# Swapping side chains on a minibinder for a DtxR-family repressor

We begin with an 84-residue helical minibinder that sits with its first and fourth helices against the target, an iron (metal) dependent repressor of the DtxR family from Pseudobutyrivibrio. Every structure and binding change we discuss is a computational prediction, with no measurement behind it.

Target sequence: MNKASEDYIKNIYILKQDKAHLHSVDLAKELGLSRASVSRAMSNLRKDNIIVMKEDGEIEFTIKGQKIAEVIIDKYVTLTGFLQDVAGVDEETAKEDACKIEHYISDDTYAGIKQFIIAHPEL

Starting binder: MSSPEERAEFLAAKVARRLARFLPKSAEEIRGMLAEFERRREEIGALESPEERIERAEKFLADLREKLPPNSRQGFDLILRILQ

Computed backbone of the complex, before any changes:
């Protein structure tokens, strides 16, 4: 799965935590993207069975999409936390750098970082 | 090596910190609850038994979850799972 699709899935998940009903217009507004670009991305995610859109335009994850989203969020939260707690950078820098590396980091490196965080609850 | 009560307190605080970053609309409320939890820990923690410290940390997490809008609770549950 490419970085653009993962970024859309991540942002959909995050926005659904703050919005009871998330529509594609909300996603376009939040990401600062054209409605045409978001519409194409949503069409691709629908084709891949990651989301469904209700009759009113509300976006929901499928069972497959929810599992994928949770993996993406796990990486994002873990990397952001590691950068803040170990590297000591501020929240905005940690979020930006996590976004830059989360797509490219190997599964083994990610697992090692996660184990370190779990083993050091005081950080 | 952290004691069980220290681990419970650290987990509770870490969940709240990550959740505040994850849920920007709830962030001020979450940070307020966390600040009160940390103040109470500093003020009375030494007078509590290990069991009482664990119970207070668990109650904090339960109260935090209940305070969130229903649509945010899935994110709470995921972050808690990630950090354990």
């Amino acid at each position: 799965m490419n970085k653009a699709s993962e970024d859309y899935i991540k942002n959909i998940y995050i926005l659904k935590q703050d919005k009871a009903h998330l529509h594609s217009v909300d996603l376009a507004k939040e990401l600062g993207l054209s409605r045409a670009s978001v519409s194409r991305a949503m069409s691709n995610l629908r084709k891949d069975n990651i989301i469904v859109m209700k009759e009113d335009g509300e976006i929901e994850f499928t069972i497959k999409g929810q599992k994928i989203a949770e993996v993406i969020i796990d990486k994002y939260v873990t990397l952001t936390g590691f950068l803040q707690d170990v590297a000591g950078v501020d929240e905005e820098t940690a979020k930006e750098d996590a976004c830059k590396i989360e797509h490219y980091i190997s599964d083994d490196t990610y697992a090692g970082i996660k184990q370190f965080i779990i083993a050091h609850p005081e950080l | 090596m952290s004691s069980p009560e220290e681990r419970a307190e650290f987990l509770a605080a870490k969940v709240a910190r990550r959740l505040a970053r994850f849920l920007p609309k709830s962030a001020e409320e979450i940070r307020g609850m966390l600040a009160e939890f940390e103040r109470r820990r500093e003020e009375i923690g030494a007078l509590e038994s290990p069991e009482e410290r664990i119970e207070r940390a668990e109650k904090f997490l339960a109260d935090l979850r209940e305070k969130l809008p229903p649509n945010s609770r899935q994110g709470f549950d995921l972050i808690l799972r990630i950090l354990q």

The binder's helix 1 runs from the target's Pro121 and Glu122 past Val77 and Asp85. Its helix 4 meets the target's Tyr13, Gln17, Glu70, Ile73 and Asp74. Each design is built on, and compared with, the best so far, which we call the baseline. Swaps always name binder positions.

## 1. K25P + L78I

For K25P + L78I, the predicted call is binding far weaker than the baseline's. The binder's Lys25 originally touches the target's Asp18, while its Leu78 rests on the target's Tyr13, Glu70 and Ile73. The new complex cannot be placed reliably. Proline and a beta-branched side chain can each strain a helix, so either could be responsible.

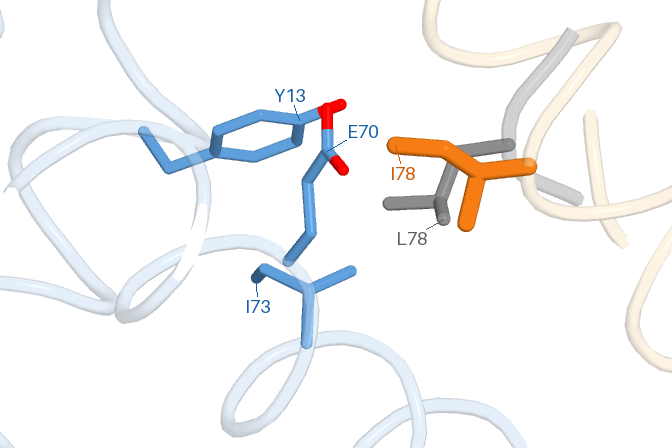
L78I beside the target's Tyr13, Glu70 and Ile73, with the old side chain gray, the new one orange and target residues blue. Each close-up shows one of several predicted models, with close polar atoms joined by dashes; the text follows the consensus of the predictions, so the two can differ.

## 2. F10P + L78Y

Carrying F10P + L78Y, the binder forms a much weaker predicted interaction. No dependable arrangement emerges. Proline removes the ring that lies on the target's Pro121 and Glu122 and probably disturbs helix 1, but we cannot separate that from the tyrosine's effect.

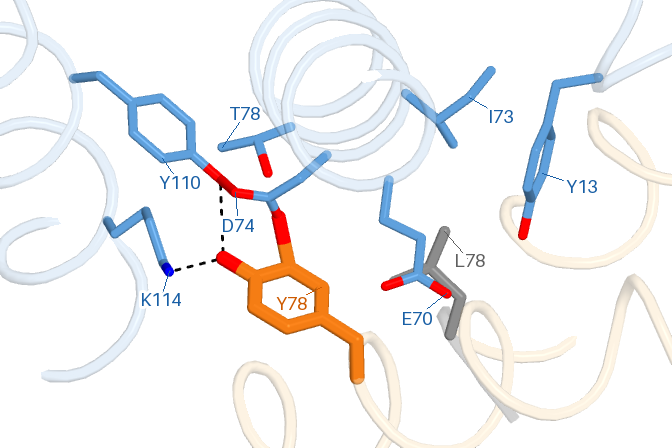
L78Y among the target's Tyr13, Glu70, Ile73 and Asp74.

## 3. R18Q

Looking at R18Q, the computed verdict is strongly favorable. In helix 1, the arginine touches the target's Val77 and Gly81 and forms a salt bridge with Asp85. Glutamine gives up the bridge, stays against Val77 and hydrogen-bonds to its backbone. A shorter, neutral donor seems to suit this spot better than a long charge. This becomes our baseline.

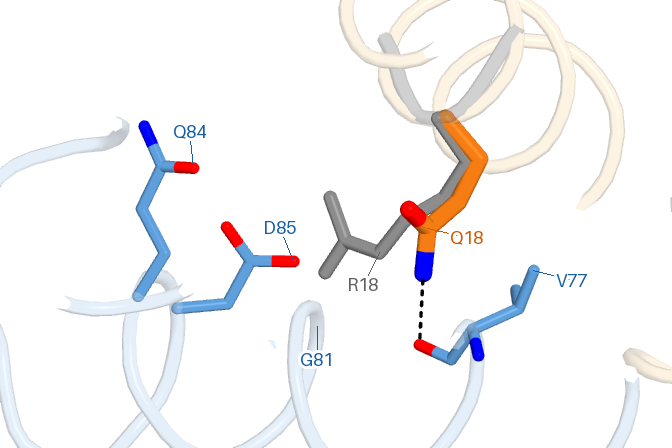
R18Q near the target's Val77, Gly81, Gln84 and Asp85.

## 4. Q74N + L78G

The binder bearing Q74N + L78G is predicted to stick far worse than the baseline. Both original side chains, in helix 4, touch the target's Tyr13, and after the swaps the docking is uncertain. Glycine plausibly leaves a hole and loosens the helix, though the shorter asparagine may contribute.

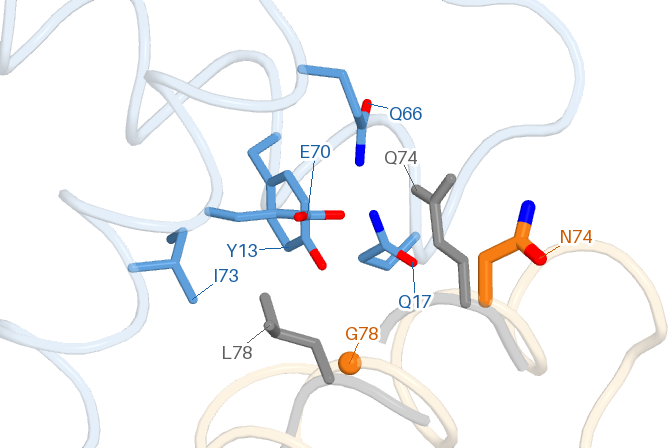
Q74N + L78G facing the target's Tyr13, Gln17, Glu70 and Ile73.

## 5. K14R + L78F

With K14R + L78F in place, predicted binding is stronger. The baseline's Lys14 hydrogen-bonds to the target backbone at His120 and Pro121. Arginine, with its branched array of donors, bonds at Ile117 and His120 and lies along Ile117 and Pro121. The binder's new Phe78 keeps the target's Glu70 and Ile73, trading Tyr13 for Asp74. Either swap could supply the gain, and we carry both forward.

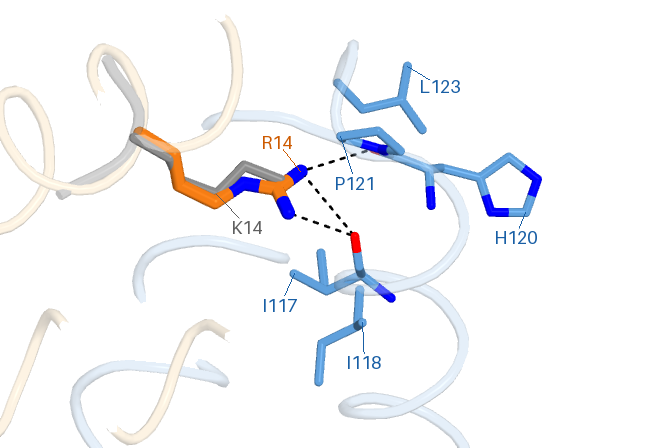
K14R beside the target's Ile117, His120 and Pro121.

## 6. N71S

For N71S, the predicted call is essentially unchanged binding. At the start of helix 4, serine does what asparagine does, bonding to the backbone of the target's Gln17 and touching Ala20. Either small polar residue appears adequate, and we keep asparagine.

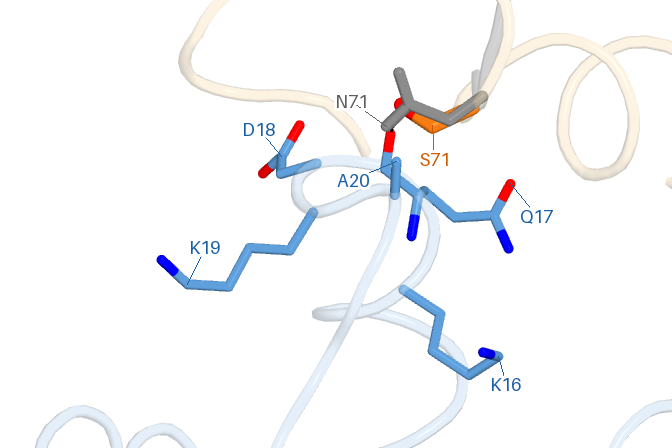
N71S near the target's Gln17 and Ala20.

## 7. R7H + F22M

Carrying R7H + F22M, the binder forms a weaker predicted interaction. Histidine still touches the target's Pro121 but loses arginine's bond to the Ile118 backbone. The binder's Phe22, which in this baseline lies against the target's Tyr76, Val77, Thr80 and Lys95, becomes a methionine that only grazes Tyr13, Ile14, Gln17 and Ile73. Lost reach and lost ring packing are both plausible causes.

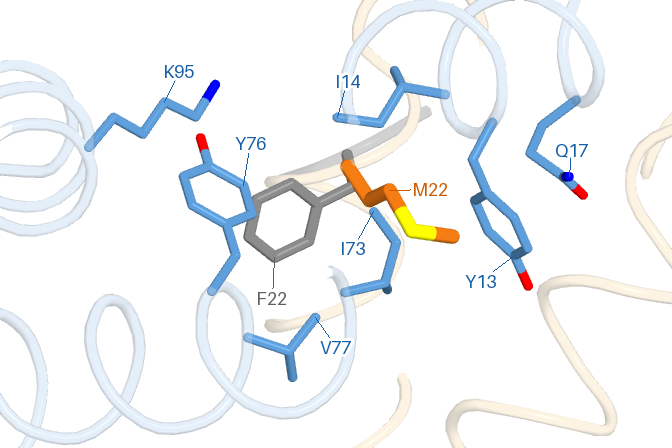
F22M among the target's Tyr13, Ile14, Tyr76, Val77 and Lys95.

## 8. F10A

Looking at F10A, the computed verdict is unfavorable. The phenylalanine covers the target's Pro121 and Glu122, whereas alanine reaches only Pro121. The binder's nearby Arg7 also lets go of the target. Aromatic rings stack well on proline, and this one may steady the early part of helix 1.

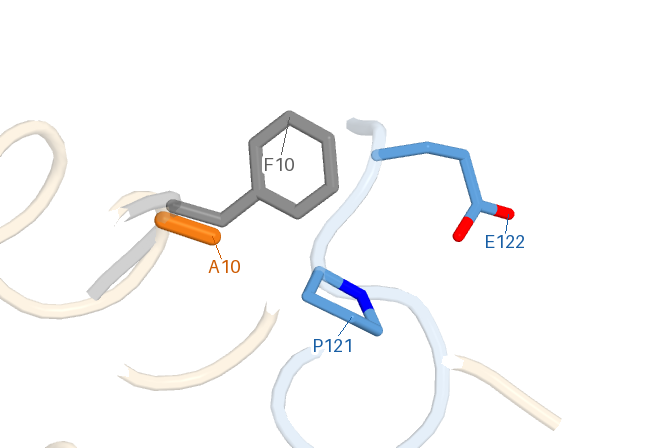
F10A opposite the target's Pro121 and Glu122.

## 9. Q18E + G75E

The binder bearing Q18E + G75E is predicted to stick much worse, with no trustworthy placement. Glutamate lacks the side-chain donor that the binder's Gln18 offers to the backbone of the target's Val77. The other glutamate puts a charge where glycine approaches the target's Gln17. Both add negative charge against an already acidic face, which may explain the loss.

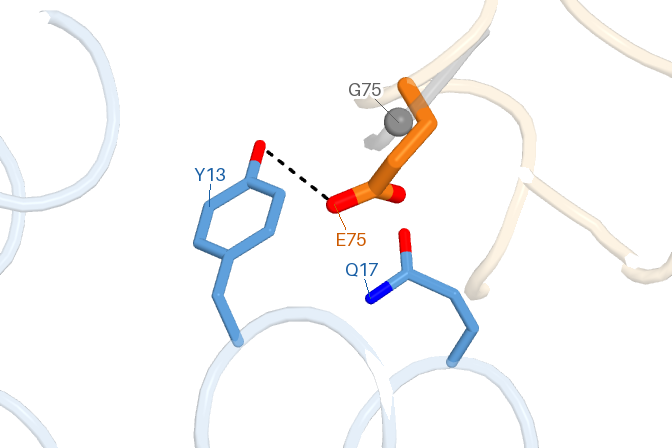
G75E near the target's Tyr13 and Gln17.

## 10. R17H

With R17H in place, predicted binding is far weaker. This helix 1 arginine forms a salt bridge with the target's Asp85 and bonds to the Leu123 backbone. Histidine, shorter and mostly neutral, merely brushes Asp85, and the binder's Arg7 and Phe22 lose contacts too. Length and positive charge both seem to matter here.

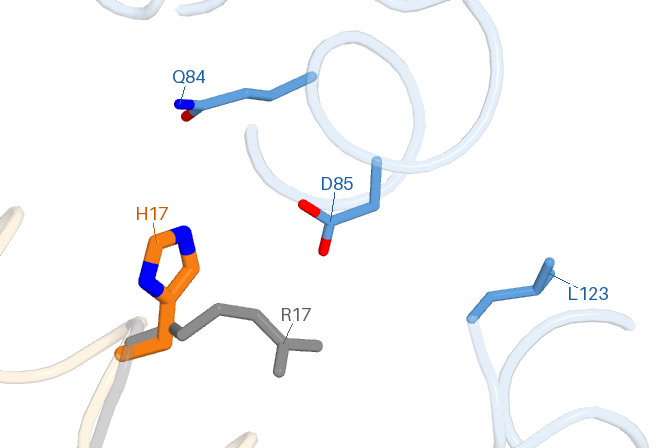
R17H beside the target's Gln84, Asp85 and Leu123.

## 11. P24N + G75L

For P24N + G75L, the predicted call is improved binding. Leucine keeps glycine's backbone bond to the target's Gln17 and adds packing against Tyr13 and Gln17, apparently filling unused space. In helix 2, replacing proline frees a backbone NH, and the binder's Asn24 and Lys25 both make backbone hydrogen bonds to the target's Asp18. We cannot divide the credit, and both swaps join the baseline.

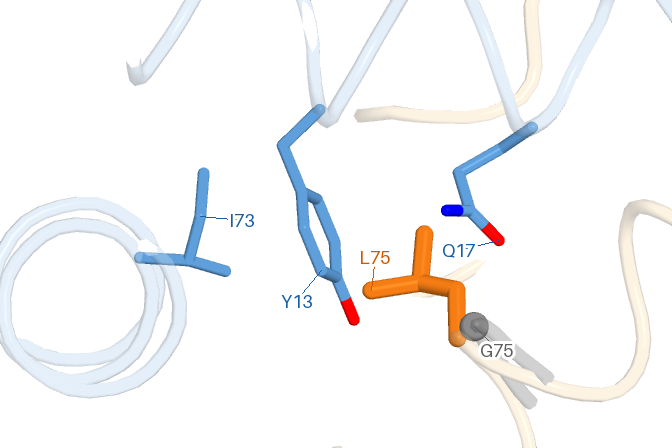
G75L among the target's Tyr13, Gln17 and Ile73.

## 12. R81Y + I82L

Carrying R81Y + I82L, the binder roughly matches the baseline in predicted binding. Tyrosine gives up the salt bridge to the target's Glu70 and finds no lasting partner, while leucine touches Asp74 as isoleucine does. That bridge may be worth little, unless leucine compensates. We keep neither swap.

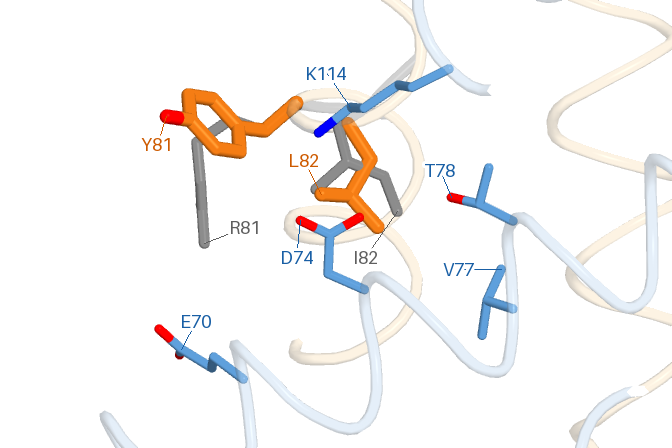
R81Y + I82L near the target's Glu70, Asp74 and Val77.

## 13. F22Y + F78Y

Looking at F22Y + F78Y, the computed verdict is strongly unfavorable. The binder's Tyr22 keeps the target's Tyr76, Val77 and Lys95 but loses Ile14 and Thr80. Its Tyr78 packs as before and adds a bond to the backbone of the target's Glu70. Hydroxyls may be costly to accommodate where plain rings already fit.

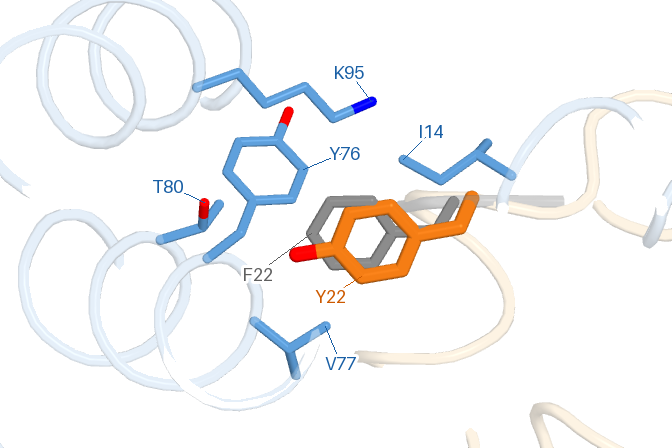
F22Y among the target's Ile14, Tyr76, Val77, Thr80 and Lys95.

## 14. F10M + Q18L

The binder bearing F10M + Q18L is predicted to stick far worse. Methionine still touches the target's Pro121 and Glu122, and leucine still touches Val77, but the hydrogen bond to Val77 is gone. That fits a need for a donor at binder position 18, although losing the ring could also hurt.

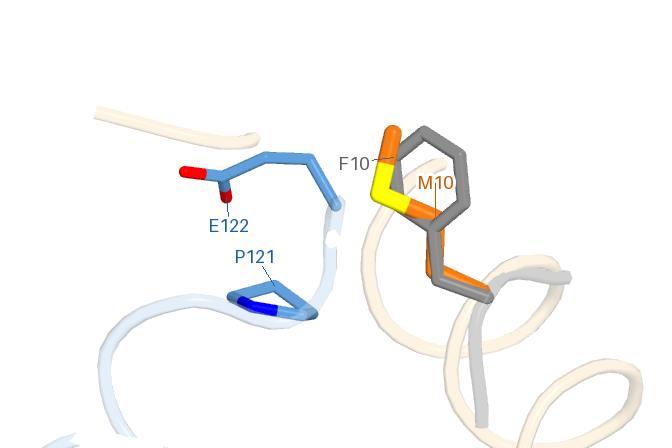
F10M opposite the target's Pro121 and Glu122.

## 15. L75H

With L75H in place, predicted binding is weaker. Histidine stays against the target's Tyr13 and Gln17 and even hydrogen-bonds to Tyr13. However, the bonds from binder positions 74 and 75 to the target's Gln17 disappear. Leucine's nonpolar shape probably seats helix 4 better.

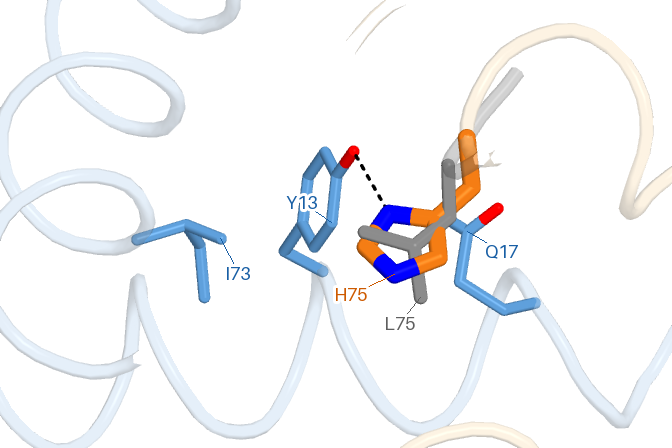
L75H beside the target's Tyr13, Gln17 and Ile73.

## 16. Q18L + F78W

For Q18L + F78W, the predicted call is greatly weakened binding. Leucine again forfeits the bond to the target's Val77. Tryptophan loses the target's Ile73, and the binder's Leu75 comes off the target's Tyr13, suggesting an oversized ring. Either swap could account for the drop.

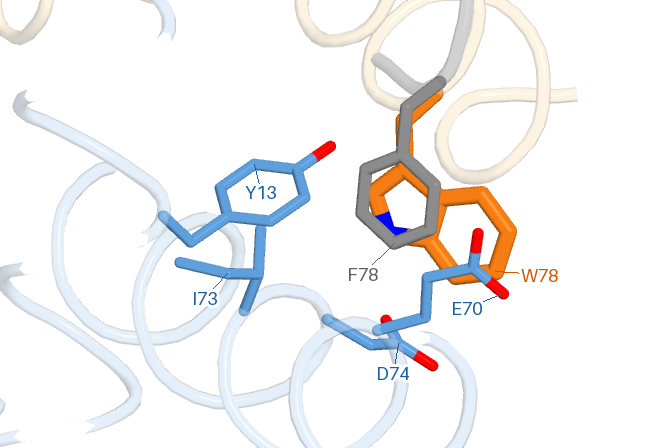
F78W near the target's Tyr13, Glu70, Ile73 and Asp74.

## 17. F78Y

Carrying F78Y alone, the binder forms a weaker predicted interaction. The ring keeps the target's Glu70, Ile73 and Asp74 and gains a bond to the Glu70 backbone, while the binder's Ile82 leaves Asp74. The new bond perhaps fails to repay stripping water from the hydroxyl. The drop is smaller than in design 13, suggesting that F22Y adds its own penalty there.

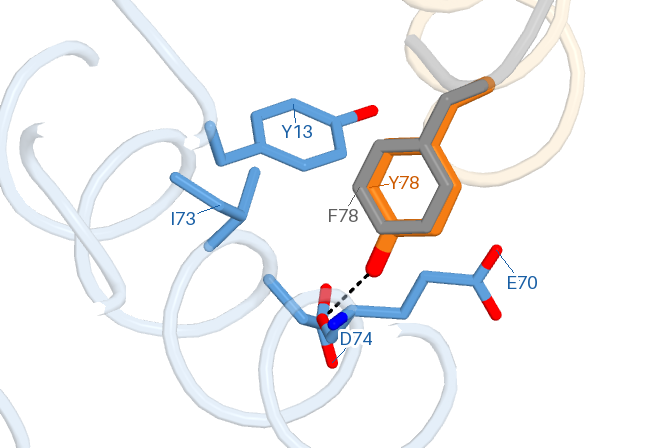
F78Y among the target's Tyr13, Glu70, Ile73 and Asp74.

## 18. R21Y + Q74P

Looking at R21Y + Q74P, the computed verdict is strongly unfavorable. The baseline's Arg21 engages the target's Gln84, Asp85, Glu91 and Lys95, and its Gln74 bonds to the target's Gln17. The new complex has no reliable geometry. Removing a charge among acidic residues and putting proline in helix 4 are both likely costs.

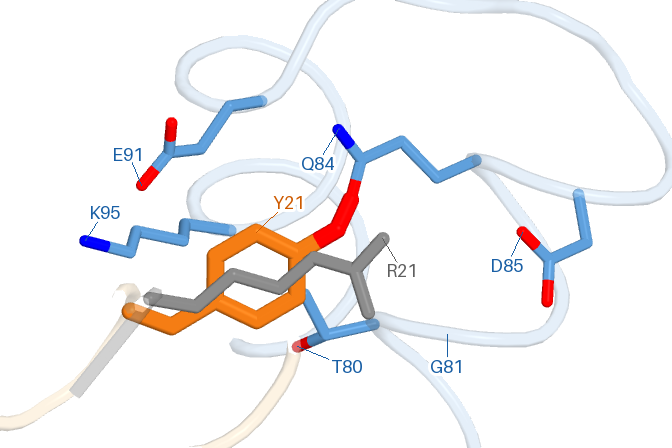
R21Y near the target's Gln84, Asp85, Glu91 and Lys95.

## What this target wants

The best is design 11, carrying K14R + R18Q + P24N + G75L + L78F. Its interface is modelled with confidence, and its predicted binding is far stronger than the starting binder's.

Final binder: MSSPEERAEFLAARVARQLARFLNKSAEEIRGMLAEFERRREEIGALESPEERIERAEKFLADLREKLPPNSRQLFDFILRILQ

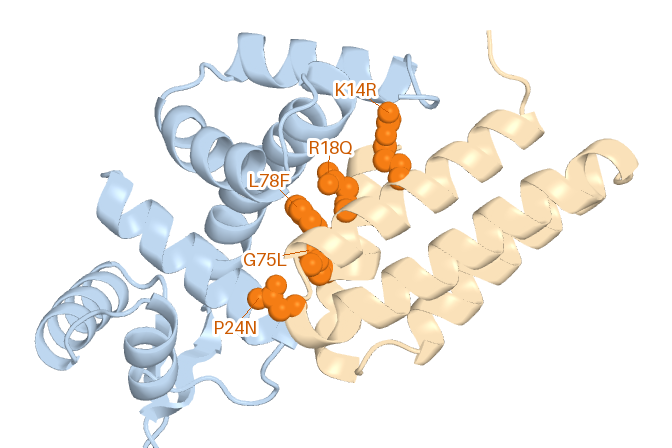
The whole final complex, with the target pale blue, the binder pale orange and side chains that differ from the start as orange spheres.

On the binder's helix 1, the predictions favor phenylalanine at position 10 over the target's Pro121, arginine at 17 for its Asp85, and glutamine at 18 for its Val77 backbone. Arginines at 14 and 21 and phenylalanine at 22 complete this face, though none is tested alone.

On the binder's helix 4, they favor leucine at 75 against the target's Tyr13 and Gln17, and phenylalanine at 78 against its Ile73. A free backbone NH at binder position 24 may help engage the target's Asp18. Binder positions 71, 81 and 82 appear more forgiving.

The predictions argue against shrinking the binder's Phe10 or Arg17 and against polar rings at 75 or 78. On the less certain evidence of paired swaps, they also discourage new prolines in helices, added acids at the interface and losing the donor at 18. An extra hydrogen bond is no guarantee of gain, since the polar rings at 75 and 78 each make one and still weaken predicted binding.